# A nanobody against pyridoxamine 5'-phosphate oxidase

The target was a protein from Streptomyces regalis annotated as pyridoxamine 5'-phosphate oxidase, possibly one domain of it.

Target sequence: MVELSRVEALDLLGTVQLGRVAFTDQALPAIRPVNHLVVEGDIIVRTHGGSALLGRALLSEVVAYEADEIDPVTRTGWSVLVTGTATRVADAAELARYQGLLTPWIEAEMGQVVRIRPEIVSGYRLVRKSVSGVPSP

Starting nanobody: QVQLVESGGGLVQAGGSLRLSCAASGFPFDLFMMYWYRQAPGKEREWVAAIIVRSGSTEYADSVKGRFTISRDNAKNTVYLQMNSLKPEDTAVYYCYVAINGRYWGQGTQVTVSA

The predicted pose of the binder on its target:
């Protein structure tokens, strides 16, 4: 396992479009799968107008964001965790640009965009160890 | 479709300088971080420098700090790597790179630094 630098972590986060946002909803932990892009070093997420995520973003609350790409056969890959402030993207031109860039996995009604600023960034890379002397069947 | 085309590589003596260019097209240039990576013979590809294109904010690998400068020209959709005080260990293929829901590499340009 190899620790990632901030720049490496943001690079890897940009290579996938699916991640998970974690936040507190009514005093309970919640985790939601979302699509994202890394734009200007920030995490950009589409959501719908009634989502709990949008509610956290309207209050400028801190959230966690995780994305990974792990091959279960080789047991190699990476995981990135971001902790940062979530805010709503309010500018109409900015909103339209981000909506055009993000491919929604969940259809329709996703007219809102949340920005997560990466204040604390961590991650690791799983590397495969050589296993010498192990007989093949 | 994302395209990255590097140029400016060549043979140079130790202590010399080169400027690499990366012409980018097929995506909104000013919205993404752009990167330089390099791969020396027999080694894994390693990160060299990064820039947030809109702000111009930059970061560098420790091995190149103070010698290399990444910059951009938004009007030309181009990222540059100014390499000064070159050493033989800087010999590598240099790649321009962007991550936009996937990995996009240029073809690479060879830099060879002779002793």
């Amino acid at each position: 396992m190899v620790e990632l630098s901030r720049v490496e972590a943001l690079d890897l986060l940009g290579t996938v479009q699916l991640g998970r946002v974690a936040f507190t909803d009514q005093a309970l932990p919640a985790i939601r799968p979302v699509n994202h892009l890394v734009v200007e070093g920030d995490i950009i997420v589409r959501t719908h107008g009634g989502s709990a995520l949008l509610g956290r973003a309207l209050l400028s609350e801190v959230v966690a964001y995780e994305a990974d790409e792990i091959d279960p056969v080789t047991r190699t890959g990476w995981s990135v965790l971001v902790t940062g402030t979530a805010t709503r993207v309010a500018d109409a031109a900015e909103l339209a640009r981000y909506q055009g860039l993000l491919t929604p996995w969940i259809e329709a009604e996703m007219g809102q965009v949340v920005r997560i600023r990466p204040e604390i960034v961590s991650g690791y890379r799983l590397v495969r160890k050589s296993v010498s002397g192990v007989p093949s069947p | 479709q994302v395209q990255l085309v590097e140029s400016g590589g060549g043979l140079v003596q130790a202590g010399g300088s080169l400027r690499l260019s990366c012409a980018a097209s097929g995506f909104p240039f000013d919205l993404f971080m752009m990167y330089w990576y390099r791969q020396a013979p027999g080694k894994e590809r390693e990160w060299v420098a990064a820039i947030i294109v809109r702000s111009g904010s930059t970061e560098y690998a420790d091995s190149v700090k103070g010698r290399f400068t990444i910059s951009r020209d938004n009007a030309k959709n181009t990222v540059y790597l100014q390499m000064n005080s070159l050493k033989p260990e800087d010999t590598a293929v240099y790649y321009c790179y962007v991550a936009i829901n996937g990995r996009y590499w240029g073809q690479g340009t060879q830099v060879t630094v002779s002793a």

Residues are numbered sequentially along each chain, with no antibody numbering scheme. All structures and effects described here come from computed predictions, and none was measured.

The site ran along the target's N-terminal helix, from Val7 past Asp11 to Gly14 and Thr15. It extended to a strand and turn around Val39 and Glu40, and to a second helix bearing Arg97. The nanobody's CDR3 lay along the end of the first helix, while CDR1 and CDR2 reached toward Glu40 and Arg97. Each trial was made on the parent, meaning the best design up to that point.

## CDR3 along the N-terminal helix

The first trial, A99P, was predicted to strengthen binding. The binder's Ala99 had rested against target Gly14 alone, whereas proline also reached Asp11 and Thr15. Glycine leaves a shallow hollow on a helix, and the compact ring probably filled it while stiffening CDR3. This design became the parent.

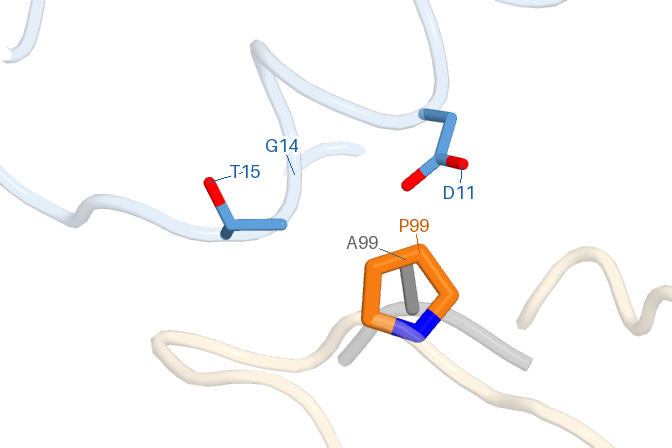
A99P beside target Asp11, Gly14 and Thr15, with the old side chain gray, the new one orange and target residues blue. In every panel, a dashed line is a polar contact in that particular model; some don't hold up in repeat predictions, and the text doesn't count them.

With R54G/P99Y/G102R, predicted affinity decreased sharply, and the model could not place the nanobody reliably. In the parent, binder Arg54 formed a salt bridge with target Glu40, Pro99 sat against the helix, and Gly102 made a backbone hydrogen bond with target Thr15. Losing the bridge or crowding the helix could have done the damage, but the effects could not be separated.

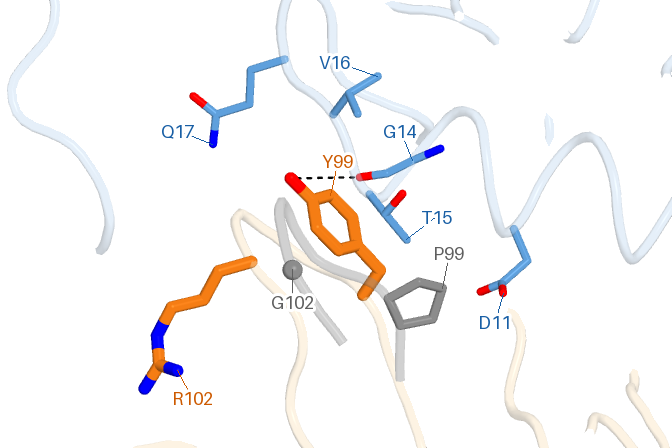
P99Y and G102R near target Asp11, Gly14, Thr15 and Gln17.

R103E ranked worse than the parent. Either side chain lay against target Thr15, but only arginine paired with target Glu69. Reversing the charge removed that attraction and may have introduced repulsion from the same carboxylate.

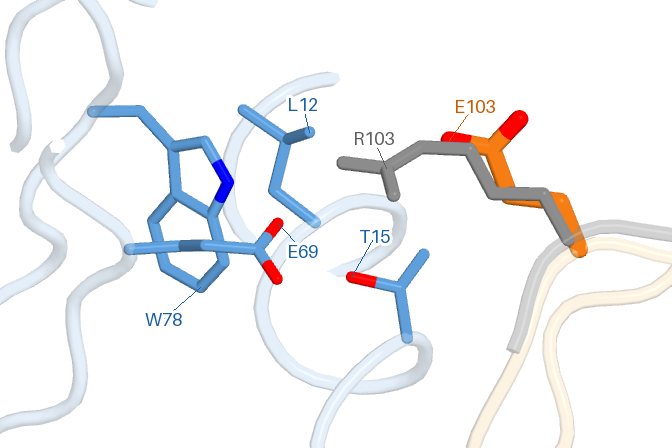
R103E with target Leu12, Thr15, Glu69 and Trp78.

Y97K left predicted affinity essentially unchanged. The binder's Tyr97 had leaned on target Asp11 and hydrogen-bonded to it. Lysine kept the contact and made a salt bridge instead, while framework Trp47 gained a contact with target Glu8. The aspartate seemed to accept a neutral or a charged donor about equally, and the parent was retained.

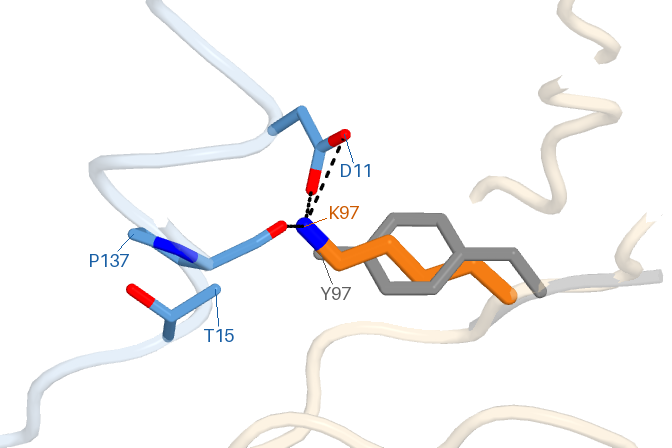
Y97K with target Asp11, Thr15 and Pro137.

## CDR1, CDR2 and the centre of the interface

The modelled interface deteriorated severely with D30L/Y35F/R103S, leaving no dependable binding mode. Each substitution removed a polar group that had a partner in the parent. Binder Asp30 had paired with target Arg97, the hydroxyl of binder Tyr35 had bonded to the backbone of target Asp11, and binder Arg103 had paired with target Glu69. The losses may have added up, though none could be blamed individually.

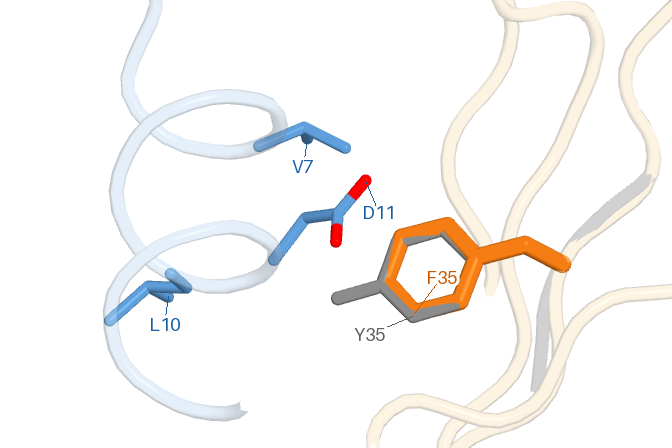
Y35F near target Val7, Leu10 and Asp11, with the variant laid onto the parent's pose.

P99T was predicted to weaken binding greatly. Threonine touched target Asp11, Gly14 and Thr15 just as proline had, but the backbone hydrogen bond from binder Gly102 moved from Thr15 to Gly14. That shift suggested that proline mattered for the shape of the loop as well as for the surface it covered.

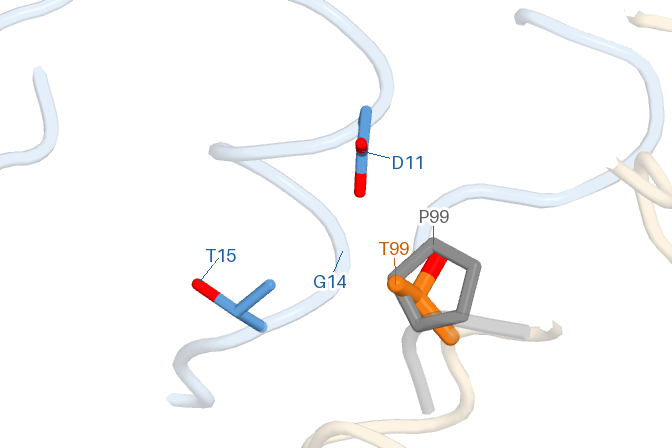
P99T against target Asp11, Gly14 and Thr15.

F27V, in CDR1, also ranked far below the parent. Neither phenylalanine nor valine made a lasting contact with the target, so the contacts did not explain the result. An aromatic residue here commonly anchors CDR1 against the nanobody's core, and valine may have been too small to do so.

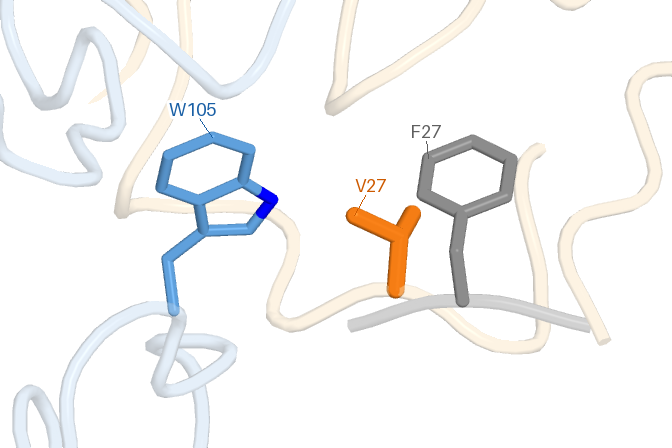
F27V, with target Trp105 drawn.

Predicted affinity decreased with F27I, though less steeply. Isoleucine likewise stayed clear of the target, but the salt bridge between binder Asp30 and target Arg97 disappeared. Both results fitted an indirect role for binder Phe27 in positioning CDR1, with the larger aliphatic side chain a less poor stand-in.

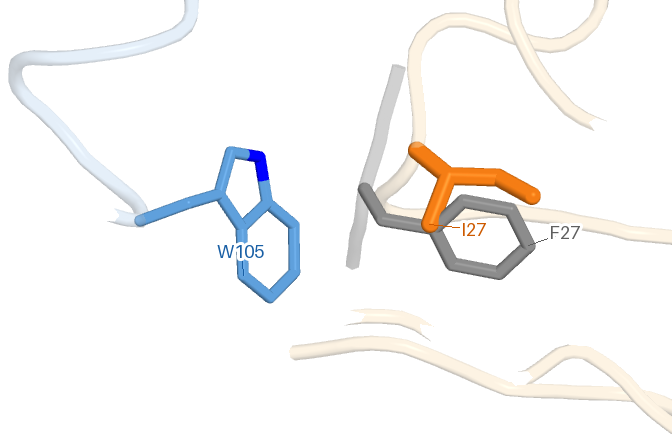
F27I, with target Trp105 drawn.

F32N/Y35W/R54N ranked far worse, and its position on the target was uncertain. The binder's Phe32 had only grazed target Val38 and Val39, whereas Tyr35 had fitted against target Val7 and Asp11, and Arg54 had paired with target Glu40. Tryptophan might have been too bulky beside the helix, and asparagine could not form a salt bridge, but this trial isolated neither effect.

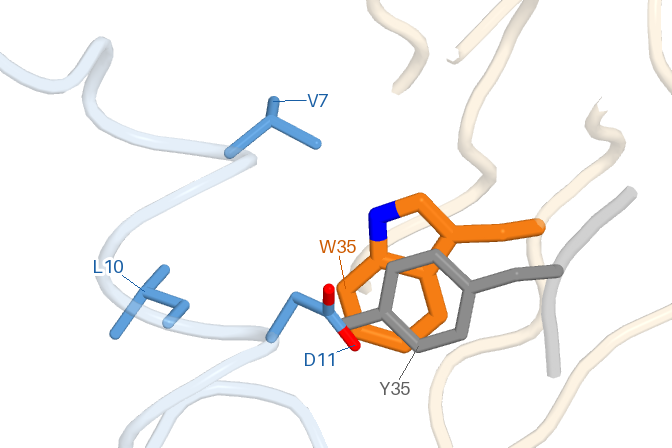
Y35W beside target Val7, Leu10 and Asp11.

On its own, R54Y made the modelled interface deteriorate. Tyrosine still lay against target Glu40 but gave up the salt bridge. It also removed a positive charge close to target Arg97, and any relief from that repulsion was apparently too small to compensate. The parent still carried only A99P.

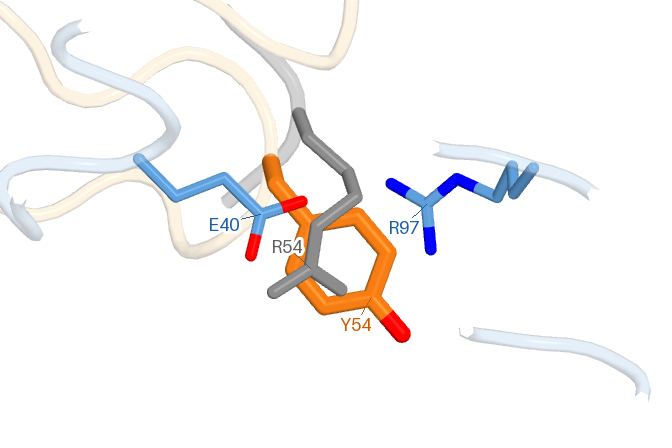
R54Y with target Glu40 and Arg97.

## The CDR3 turn and its flanks

I100P brought a large decrease in predicted affinity, and the complex no longer had a well-defined arrangement. The binder's Ile100 had only brushed target Gly14, so lost packing seemed an insufficient explanation. A second consecutive proline may have distorted the turn that let binder Asn101 and Gly102 hydrogen-bond to the target's backbone.

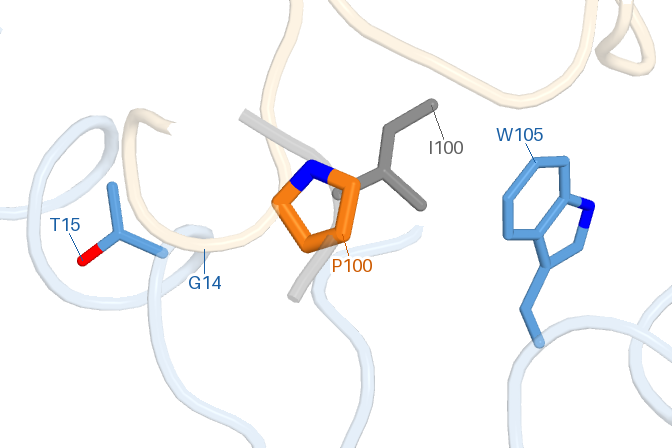
I100P near target Gly14, Thr15 and Trp105, with the variant laid onto the parent's pose.

G102K improved the modelled interface. The contacts offered no clear reason: lysine only skimmed target Gly14 and Thr15, the backbone hydrogen bond to Thr15 was lost, and binder Pro99 drew away from target Asp11. Replacing glycine may have restrained the loop, or the positive charge may have suited a rather acidic surface. The substitution joined A99P in the new parent.

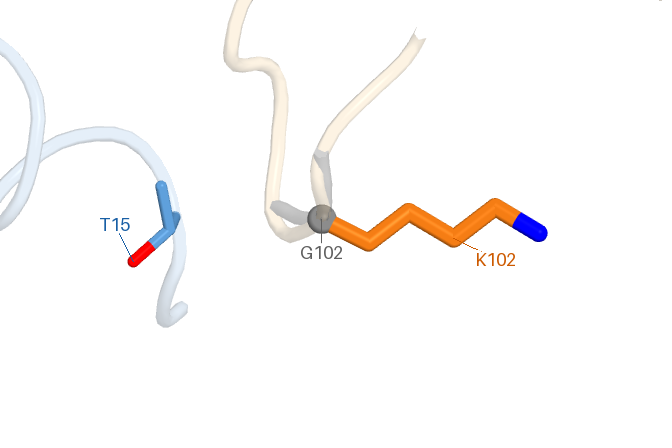
G102K next to target Thr15.

P99S was predicted to weaken binding. Serine kept proline's contact with target Gly14 and added hydrogen bonds to the side chain and backbone of Asp11, but binder Arg103 lost its salt bridge with target Glu69. As with threonine, a neighbouring interaction was disturbed when the ring was removed. Proline had now outranked alanine, threonine and serine, consistent with a preference for a rigid backbone here.

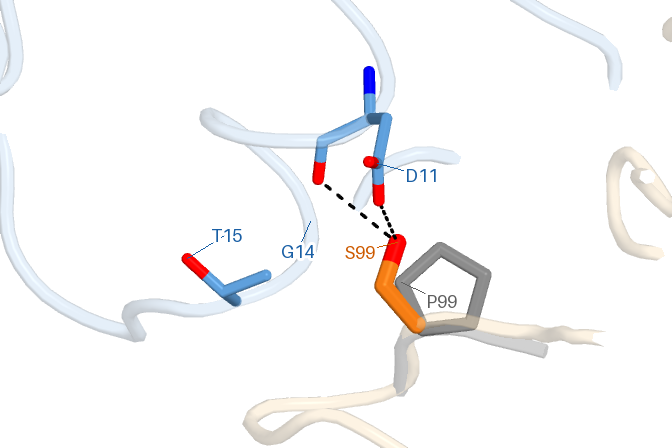
P99S with target Asp11, Gly14 and Thr15.

N101K ranked about level with the parent. Lysine preserved asparagine's backbone hydrogen bond with target Gly14 and its contact with Gln17, and stretched further to Leu37 and Trp105. The extra reach gave no net gain, perhaps because ordering a flexible side chain has a cost, and the parent stayed as it was.

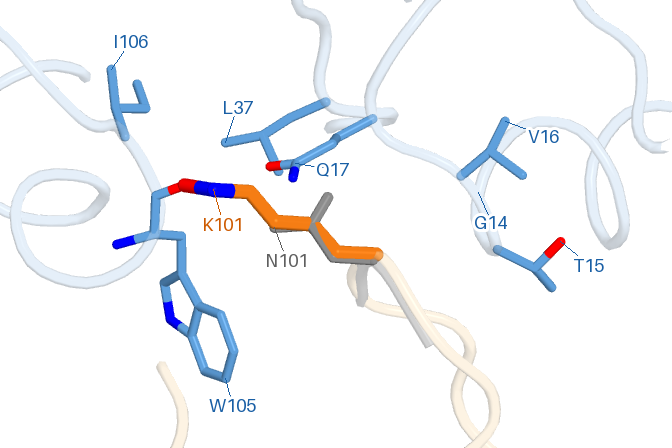
N101K among target Gly14, Gln17, Leu37 and Trp105.

Predicted affinity increased with Y97R/N101K/R103P, and all three substitutions were kept. At binder position 97, arginine replaced tyrosine's hydrogen bond to target Asp11 with a salt bridge. Binder Lys101 held on to target Gly14 and Gln17, reached Leu37 and hydrogen-bonded to the backbone of Trp105. Binder Pro103 stayed against target Thr15 but gave up the bridge to Glu69, which was therefore dispensable in this setting.

Further along the helix, binder Met33 gained a contact with target Val7, Tyr35 bonded to that residue's backbone, and Trp47 met target Glu8, suggesting a closer overall fit. Because N101K alone had been neutral, the gain probably involved the other substitutions or their combination, but it could not be assigned to any one.

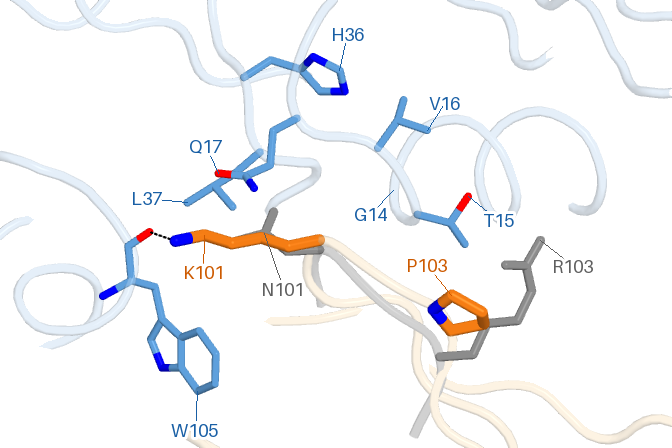
N101K and R103P with target Gly14, Thr15, Gln17, Leu37 and Trp105.

## The complex as a whole

The best design overall carried Y97R/A99P/N101K/G102K/R103P, all in CDR3. It ranked far better than the starting nanobody, and its interface was predicted with confidence.

Final nanobody: QVQLVESGGGLVQAGGSLRLSCAASGFPFDLFMMYWYRQAPGKEREWVAAIIVRSGSTEYADSVKGRFTISRDNAKNTVYLQMNSLKPEDTAVYYCRVPIKKPYWGQGTQVTVSA

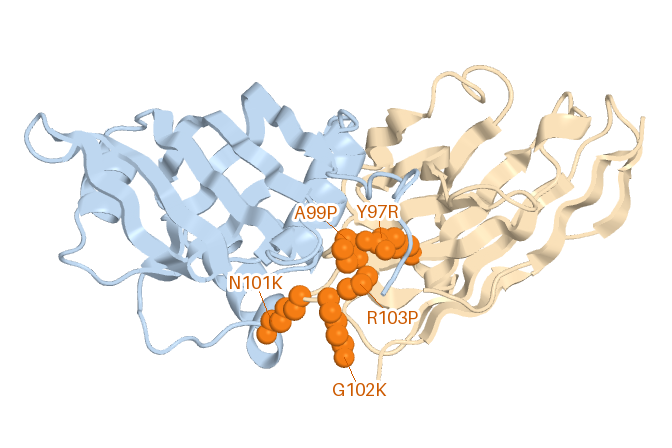
The final complex, with the target pale blue, the binder pale orange and side chains that differ from the start as orange spheres.

## What this target wants from a binder

Along the N-terminal helix, the predictions favored hydrogen-bond donors around target Asp11, supplied by binder Tyr35, Tyr37 and Arg97, although tyrosine or lysine also served at position 97. Binder Met33, Tyr35 and Trp47 provided a hydrophobic cover for target Val7. Over target Gly14, the preference was for proline at binder position 99, followed by a turn that kept the backbone of position 101 bonded to that glycine. Lysine was favored at 102, and the best design combined it with lysine at 101 and proline at 103.

On the other side of the site, the favored designs kept complementary charges, with binder Arg54 facing target Glu40 and Asp30 facing target Arg97. Between them, binder Leu31 bonded to the backbone of Glu40 and nestled against target Val39, Leu101 and Leu102. Only position 54 of these was tested alone.

The predictions argued against serine or threonine at binder position 99, proline at 100, glutamate at 103 and giving up the positive charge at 54. They also disfavored replacing Phe27 with a smaller aliphatic residue, even though it made no steady contact with the target.